Researcher: The target is the molybdopterin synthase sulfur carrier subunit from Alphaproteobacteria: MKILYFSWLKEKVGKSLEEIEKPNEVHSIKDLIEFLENSSANHQNAFKHLKSIKVAVNKEFADFETLINEKDEIAFFPPVTGG

The starting nanobody, numbered sequentially along its chain, is: QVQLQESGGGLVQAGGSLRLSCAASGNTSNIAYMGWYRQAPGKEREFVAGIFFTYPNYADSVKGRFTISRDNAKNTVYLQMNSLKPEDTAVYYCAAKERYEREAYWGQGTQVTVSS

In silico complex, binder last:
Amino acid sequence: MKILYFSWLKEKVGKSLEEIEKPNEVHSIKDLIEFLENSSANHQNAFKHLKSIKVAVNKEFADFETLINEKDEIAFFPPVTGG
Amino acid sequence: QVQLQESGGGLVQAGGSLRLSCAASGNTSNIAYMGWYRQAPGKEREFVAGIFFTYPNYADSVKGRFTISRDNAKNTVYLQMNSLKPEDTAVYYCAAKERYEREAYWGQGTQVTVSS
């Protein structure tokens, strides 16, 4: 699956894109965030404040309960204003 | 409700190896993450290696030298440390996190000293 990071998320993670094989235990965006924040200190810092993070799945706005598949493109980005 | 006990620390010469173990006890059924962190005197605690279910991750400074593994039947995580350097000298701490929890349970630490 592709994961895209925008704005300060990109800066904190240290990359704009990463590709991973979806872990068997990851079914939702919430699960994906849990996996990513435990994969490095940079990811942990980037996902520290979930209220400051929005997500899109295949270019459509999503929420943290949205189910995801191996071929999906996931984008993490700040809220529209005040981020 | 989770207790962690590290073992396997000690004194070793540069180029040597050590294997650390961390056994989890108590309410262990919901543990998704186990990892190793280290703290040298006068420095902040830093990430060394972690395993989320079966998926390992490593700090750049230890890649290729350290290997993390997990035995779910024993609720135990291991850190195989090879090609040890004096800069690996630290207290090594085991951590565990339950699913969706940010707060970790911590062990008491085990000293690793690498002499030149």
């Amino acid at each position: 699956m592709k994961i895209l990071y925008f704005s300060w998320l990109k800066e904190k993670v240290g990359k704009s894109l990463e590709e991973i094989e979806k872990p068997n235990e990851v079914h939702s965006i919430k699960d994906l965030i849990e996996f990513l924040e435990n994969s490095s200190a940079n990811h942990q810092n980037a996902f520290k404040h979930l209220k400051s993070i929005k997500v899109a799945v295949n270019k459509e706005f999503a929420d943290f309960e949205t189910l995801i598949n191996e071929k999906d493109e996931i984008a993490f980005f700040p809220p529209v204003t005040g981020g | 409700q989770v207790q962690l006990q590290e073992s396997g620390g000690g004194l070793v010469q540069a180029g040597g190896s050590l294997r650390l173990s961390c056994a989890a006890s108590g309410n262990t059924s919901n543990i998704a993450y186990m990892g190793w962190y280290r703290q040298a005197p006068g420095k902040e605690r830093e990430f060394v290696a972690g395993i989320f279910f079966t998926y390992p991750n490593y700090a750049d400074s230890v890649k290729g030298r350290f290997t993390i593994s997990r035995d779910n039947a024993k609720n135990t995580v291991y850190l195989q440390m090879n090609s040890l350097k004096p800069e690996d000298t630290a207290v090594y701490y085991c951590a565990a996190k339950e699913r969706y929890e940010r707060e970790a349970y911590w062990g008491q630490g085990t000293q690793v000293t690498v002499s030149s």

Modeller: All structures and changes in binding here come from prediction, not measurement.

Researcher: What does N57D/R99H/R102W do to the nanobody?

Modeller: It is predicted to be severely damaging. In the starting binder, R99 forms salt bridges with target D31 and E34, R102 pairs with target E37, and N57 rests against target S39. The variant has no reliable pose. Removing two positive charges and adding a negative one probably suits this acidic surface poorly, though no single mutation can be blamed. The start remains the reference.

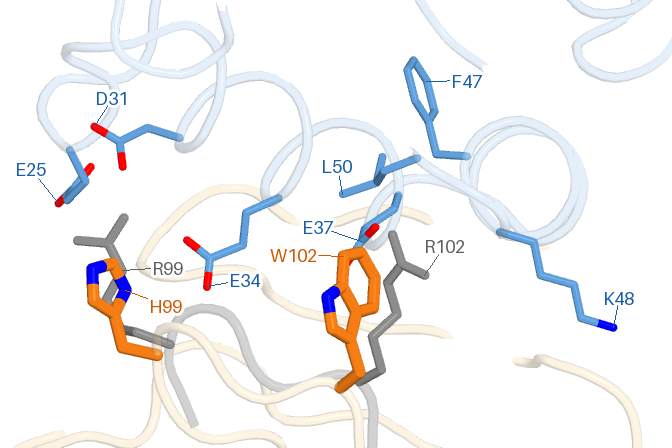
R102W and R99H are overlaid on the earlier pose near target D31, E34 and E37, with old side chains gray, new ones orange and target residues blue. Throughout, dashed lines are the polar contacts of just the one model drawn; the description keeps to bonds found in a majority of the models.

Researcher: What about F52V/Y55F, in CDR2?

Modeller: That pair is predicted to boost binding and becomes the reference. The smaller V52 keeps its contact with target F35 and trades E34 for N38. Binder F55 still lies against target P23 and F35, but without a hydroxyl it loses the hydrogen bond to the N24 backbone. Binder F53 now reaches F35 too, and R99 packs against E34. The loop may settle better around this hydrophobic patch, but the two mutations' shares are unknown.

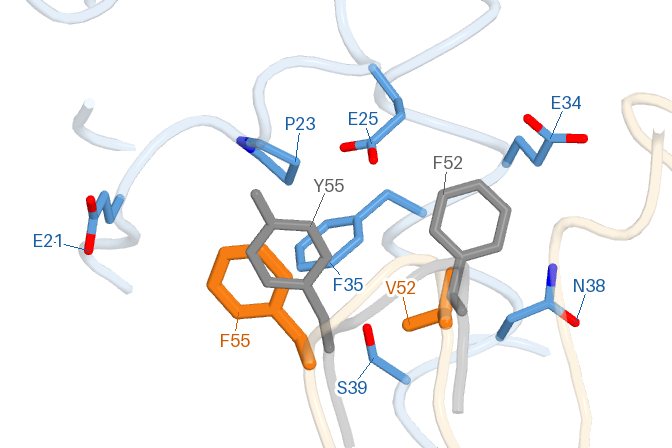
F52V and Y55F are shown with target P23, E34, F35 and N38.

Researcher: How does A32M/N57Y/R102K fare on that background?

Modeller: It is predicted to diminish binding and is dropped. M32 gains contact with target N38 while binder Y33 loses it, and Y57 stays against target S39. K102 keeps neither arginine's salt bridge to target E37 nor its hydrogen bonds to the F47 and K48 backbone. Lysine preserves the charge but lacks the broad, flat array of donors, which may explain part of the loss.

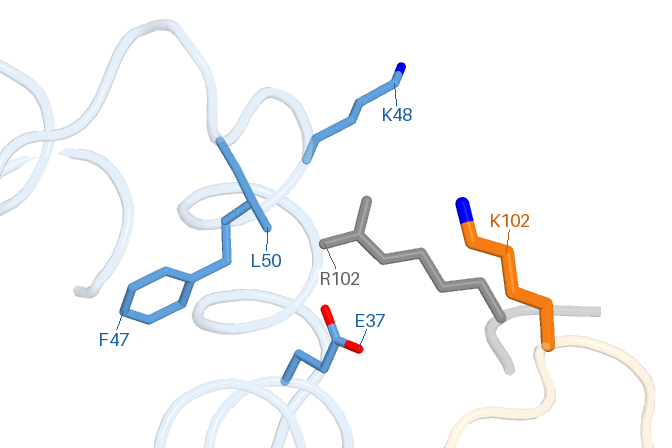
R102K is shown beside target E37, F47, K48 and L50.

Researcher: And Y33W alone, in CDR1?

Modeller: This mutation is predicted to be advantageous, so it joins F52V/Y55F in the reference. Both rings lean on N38 in the target's helix. No new partner appears, but the larger indole plausibly covers that side chain more fully.

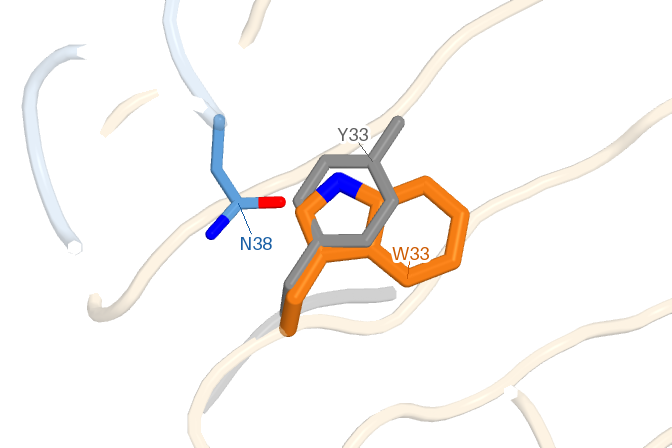
Y33W is shown against target N38.

Researcher: What happens with N30S/F55Y/Y100L?

Modeller: Binding is predicted to diminish sharply, so the reference stands. Binder N30 has no stable partner, and F55 sits on target P23 and F35. Y100, in CDR3, lies along target K30 and E34, hydrogen bonding to D31 and, through its own backbone, to E34. Leucine cannot make the side-chain bond, but the variant's placement is too uncertain to show what replaces it.

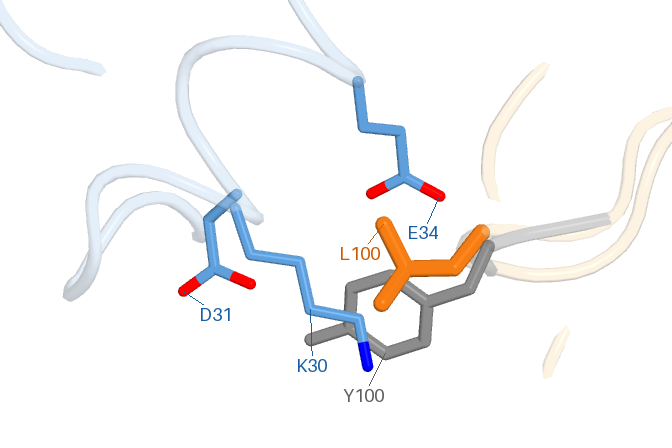
Y100L is overlaid on the earlier pose beside target K30, D31 and E34.

Researcher: And just F55Y/Y100L?

Modeller: That is also predicted to be highly damaging, again with no dependable pose, and is set aside. The loss therefore does not require N30S.

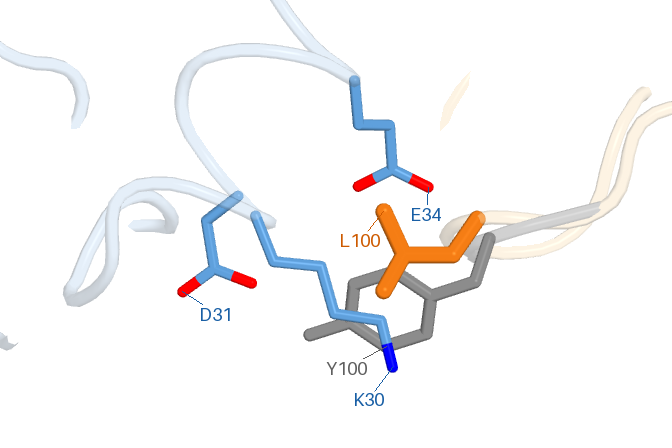
Target K30, D31 and E34 surround Y100L, with the variant placed on the earlier pose.

Researcher: What does T54S/F55Y/Y100L give?

Modeller: It is predicted to diminish binding greatly and is not kept. S54, unlike the threonine, hydrogen bonds to target E25, as does Y55. L100 loses the D31 bond and reaches target I33, L50 and F64. Meanwhile binder V52 and F53 leave target F35, and binder K97 loses its hydrogen bond to N38. The new contacts seem to reflect a shifted, less favorable fit.

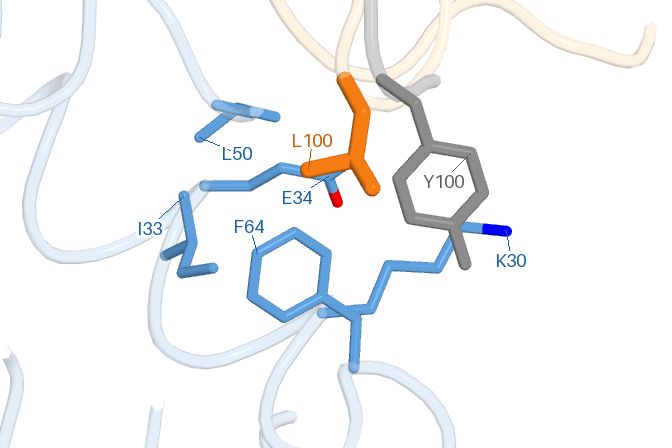
Y100L is shown among target K30, I33, E34, L50 and F64, with the old binder laid onto the new pose.

Researcher: How about S29I/Y100L?

Modeller: This step is predicted to be very damaging, leaving the reference unchanged. Binder position 29 has no lasting contact as either serine or isoleucine. L100 again reaches target I33, L50 and F64, while V52 and F53 come off target F35 and N57 comes off S39.

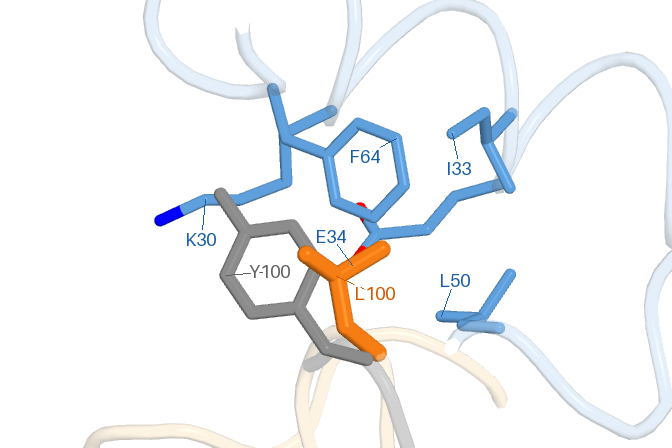
The old binder is superposed on the new pose to show Y100L near target I33, L50 and F64.

Researcher: What does Y100L do by itself?

Modeller: Alone, it is predicted to diminish binding steeply, and it is discarded. The contacts change just as in the previous step, so leucine suffices for the rearrangement. In this background, losing the bond to target D31 may let the binder slide toward other hydrophobic residues at the expense of CDR2's hold on F35.

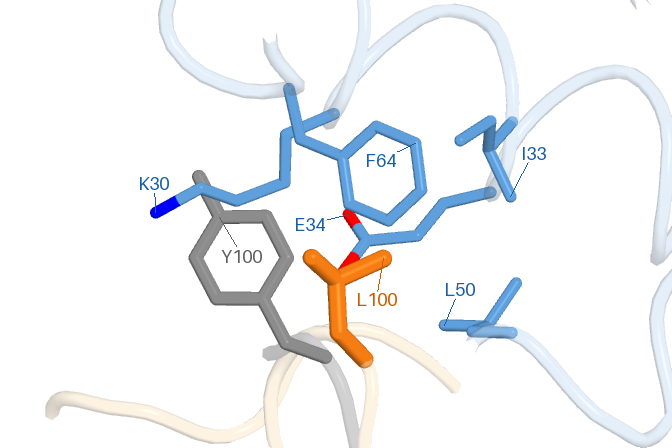
Y100L appears with target K30, I33, E34, L50 and F64, the old binder overlaid on the new pose.

Researcher: And R102Y, further along CDR3?

Modeller: Tyrosine there is predicted to be severely damaging, so arginine stays. The salt bridge to target E37 and the bonds to the F47 and K48 backbone vanish, and Y102 finds no steady partner. A carboxylate and backbone carbonyls apparently call for a positive group with several hydrogen-bond donors.

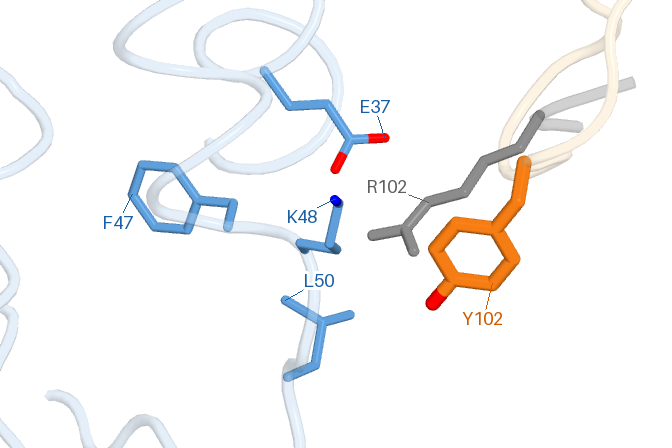
R102Y is shown with target E37, F47, K48 and L50.

Researcher: What comes of F53Y?

Modeller: It is predicted to diminish binding heavily and is not adopted. Binder F53 touches target P23, E25 and F35. Y53 keeps the latter two and hydrogen bonds to E34, but loses P23, and binder R99 no longer packs against E34. Satisfying the hydroxyl may pull the ring out of place, costing more than the new bond returns.

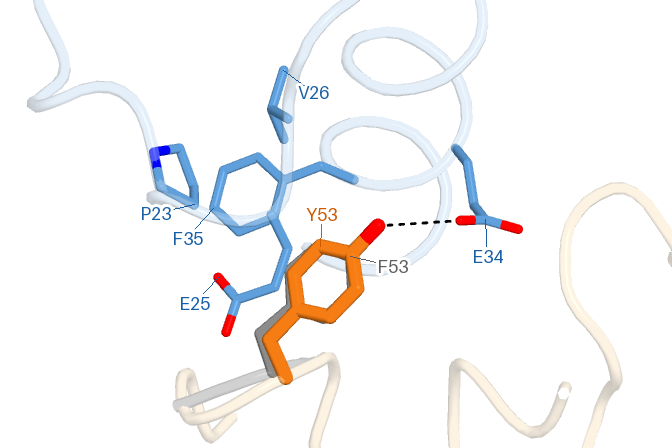
F53Y is shown among target P23, E25, V26, E34 and F35.

Researcher: What about F55Y/Y100L/E101K?

Modeller: The combination is predicted to boost binding and becomes the reference. Y55 keeps target P23 and F35. L100 gives up the D31 bond but retains K30 and E34, without moving toward I33, L50 and F64. Binder position 101 only grazes target E34, before and after.

Yet E101K is the sole difference from F55Y/Y100L, so it accounts for the turnaround in this background. Direct contacts do not explain why. Replacing a negative charge with a positive one near target D31, E34 and E37 may improve longer-range attraction and steady the pose.

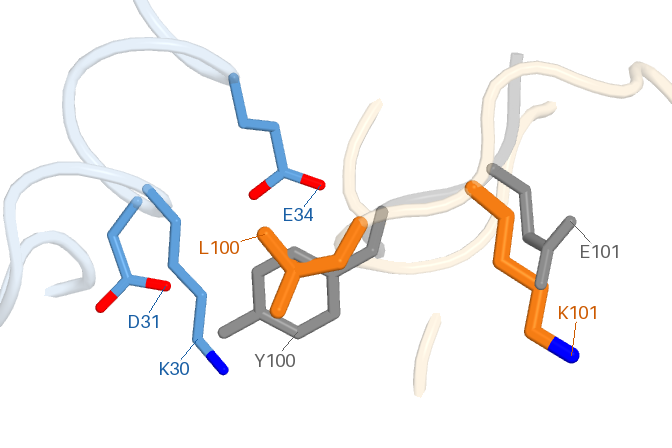
Y100L and E101K are shown beside target K30, D31 and E34.

Researcher: From there, how does V52H/K101N do?

Modeller: It is predicted to be strongly damaging, and the reference holds. H52 adds target E34 to valine's contacts with F35 and N38, while N101, like lysine, hardly meets E34. Binder R99 loses its salt bridge and packing with E34, along with a bond it makes in the reference to the target's E25 backbone. Crowding by histidine, the lost charge, or both could be responsible.

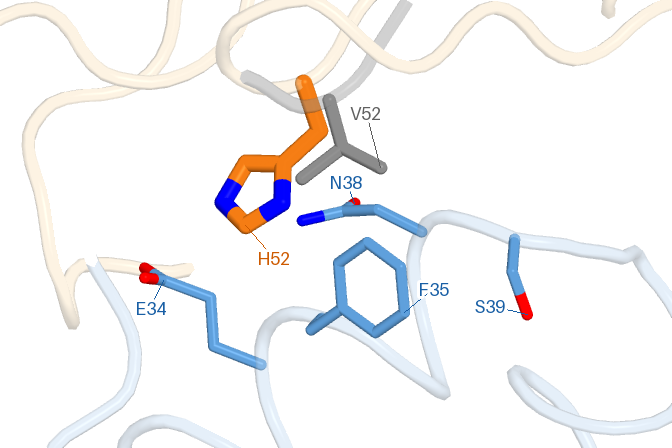
V52H is shown with target E34, F35, N38 and S39.

Researcher: And A32K/F53Y/Y55M?

Modeller: Together they are predicted to diminish binding drastically, so none is kept. Binder A32 only brushes target E34, whereas the rings at 53 and 55 cover P23 and F35. No trustworthy pose emerges. F53Y is a suspect given its earlier result alone, and losing the ring at 55 may add to the cost.

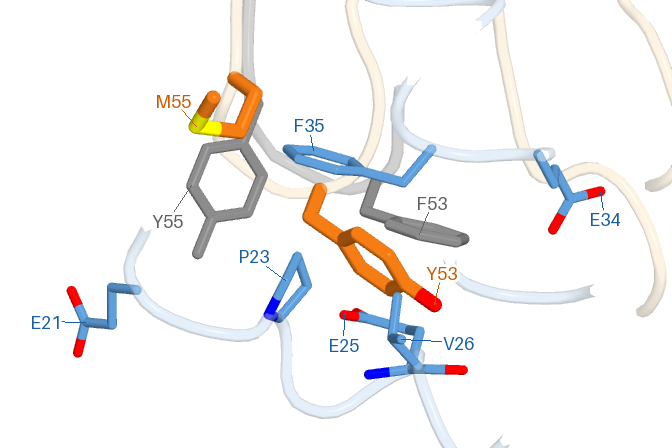
Y55M and F53Y are overlaid on the earlier pose near target P23, E25 and F35.

Researcher: What is the effect of N57I/L100N?

Modeller: The pair is predicted to be highly damaging and is dropped. In the reference, binder N57 touches target S39 and hydrogen bonds to its backbone, which an isoleucine side chain cannot do. Asparagine at 100 offers less nonpolar surface to the carbon stretches of target K30 and E34. Either might matter, but the variant cannot be placed reliably.

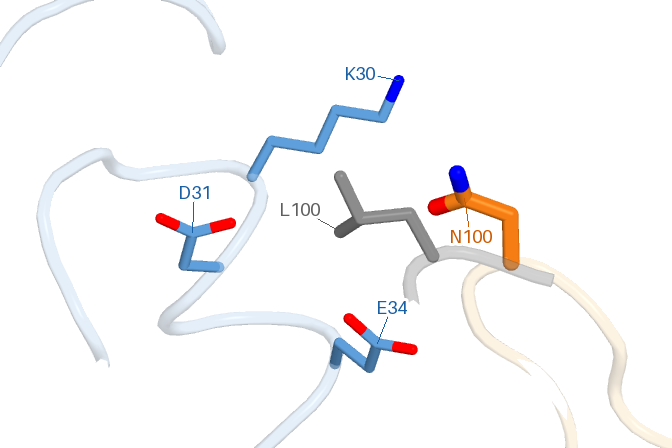
L100N is shown near target K30, D31 and E34.

Researcher: How does I31T/A32P/V52Y compare?

Modeller: Binding is predicted to diminish sharply, and the reference stays. Binder positions 31 and 32 make little or no contact either way. Y52 reaches target P23 and V26 and hydrogen bonds to E34, but leaves N38, and both F53 and Y55 lose target F35. The large ring seems to displace its neighbors, although proline could also alter CDR1.

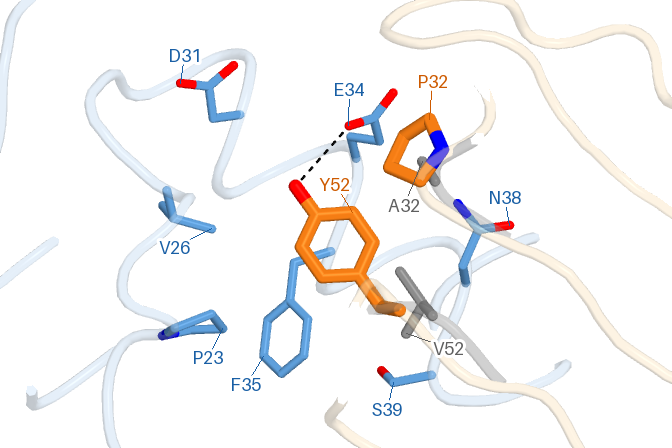
V52Y and A32P are shown with target P23, V26, E34, F35 and N38.

Researcher: What about F53L/Y55L/L100T?

Modeller: This step is predicted to be severely damaging and is not carried forward. It removes both rings from target P23 and F35 and shortens the side chain lying on K30 and E34. Reduced packing is a reasonable guess, but there is no credible pose to check it against.

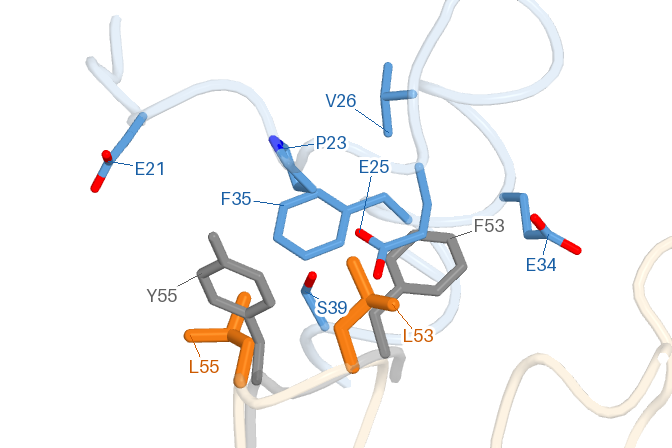
F53L and Y55L are laid onto the earlier pose beside target P23, E25 and F35.

Researcher: And W33Y/V52F/L100Y, which restores three starting residues?

Modeller: The reversal is predicted to diminish binding greatly, so the reference is retained. Y33 still meets target N38, and Y100 regains the bond to D31. F52 trades N38 for E34, while binder F53 loses F35 and R99 loses the E25 backbone. This fits the idea that bulk at 52 hinders F53, without isolating it.

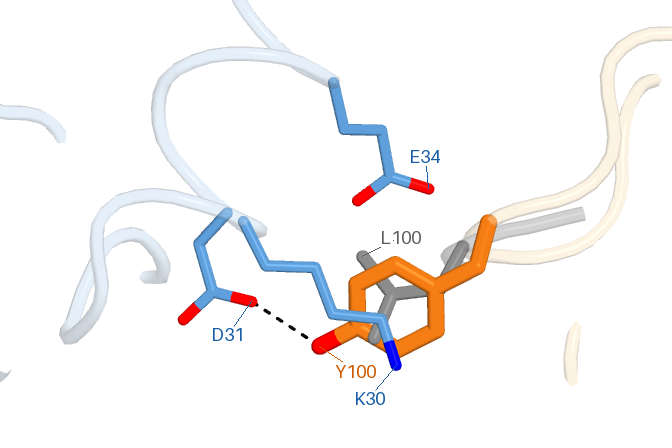
L100Y is shown against target K30, D31 and E34.

Researcher: What does F53L/R99L do?

Modeller: It is predicted to be very damaging and is rejected. Leucine at 99 cannot replace arginine's salt bridges to target D31 and E34, and leucine at 53 offers less surface to P23, E25 and F35. With the variant's pose unresolved, both remain plausible causes.

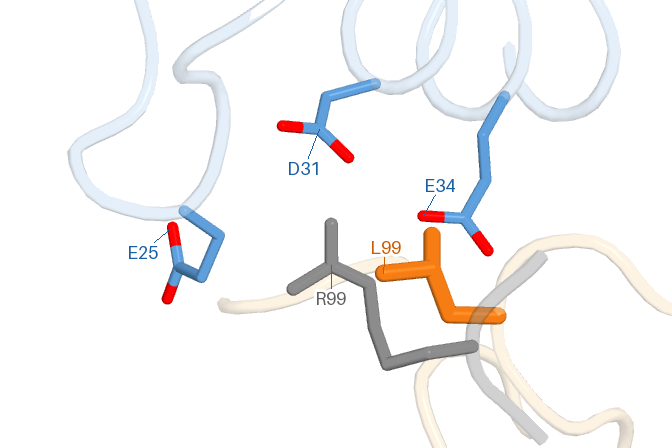
R99L is overlaid on the earlier pose near target E25, D31 and E34.

Researcher: Which design comes out best overall?

Modeller: The one carrying Y33W/F52V/Y100L/E101K, with position 55 back at its original tyrosine. It is predicted to bind far better than the start, and its interface is modelled with confidence: QVQLQESGGGLVQAGGSLRLSCAASGNTSNIAWMGWYRQAPGKEREFVAGIVFTYPNYADSVKGRFTISRDNAKNTVYLQMNSLKPEDTAVYYCAAKERLKREAYWGQGTQVTVSS

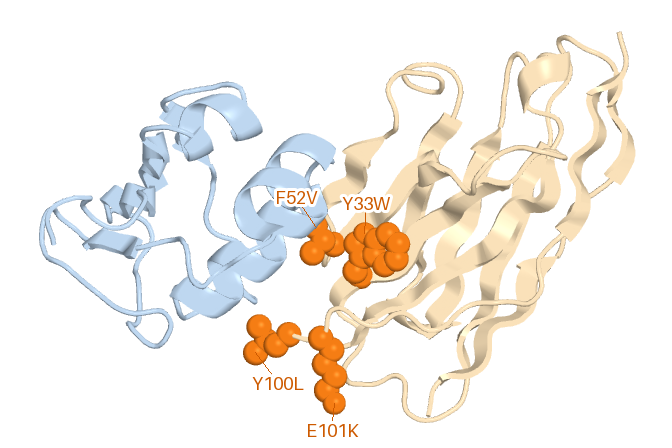
The whole final complex shows the target in pale blue and the binder in pale orange, with side chains that differ from the start as orange spheres.

Researcher: So what does this target want from a binder?

Modeller: The predictions favor positive charge in CDR3 facing the target's acidic helix: R99 for D31 and E34, R102 for E37 and the nearby F47 and K48 backbone, and K101 close by. Leucine at 100 suits target K30 and E34, but appears in a favorable design only alongside K101.

Around target P23 and F35, they favor a small hydrophobic residue at binder position 52, phenylalanine at 53, and either phenylalanine or tyrosine at 55. The broad W33 ring and a hydrogen bond from K97 serve target N38, while polar N57 meets S39.

They argue against replacing either arginine, adding a hydroxyl at 53, enlarging 52 or removing the rings at 53 and 55, though several of these warnings rest on combined mutations. Extra contacts are not favored when they come with CDR2 losing its packing on target F35.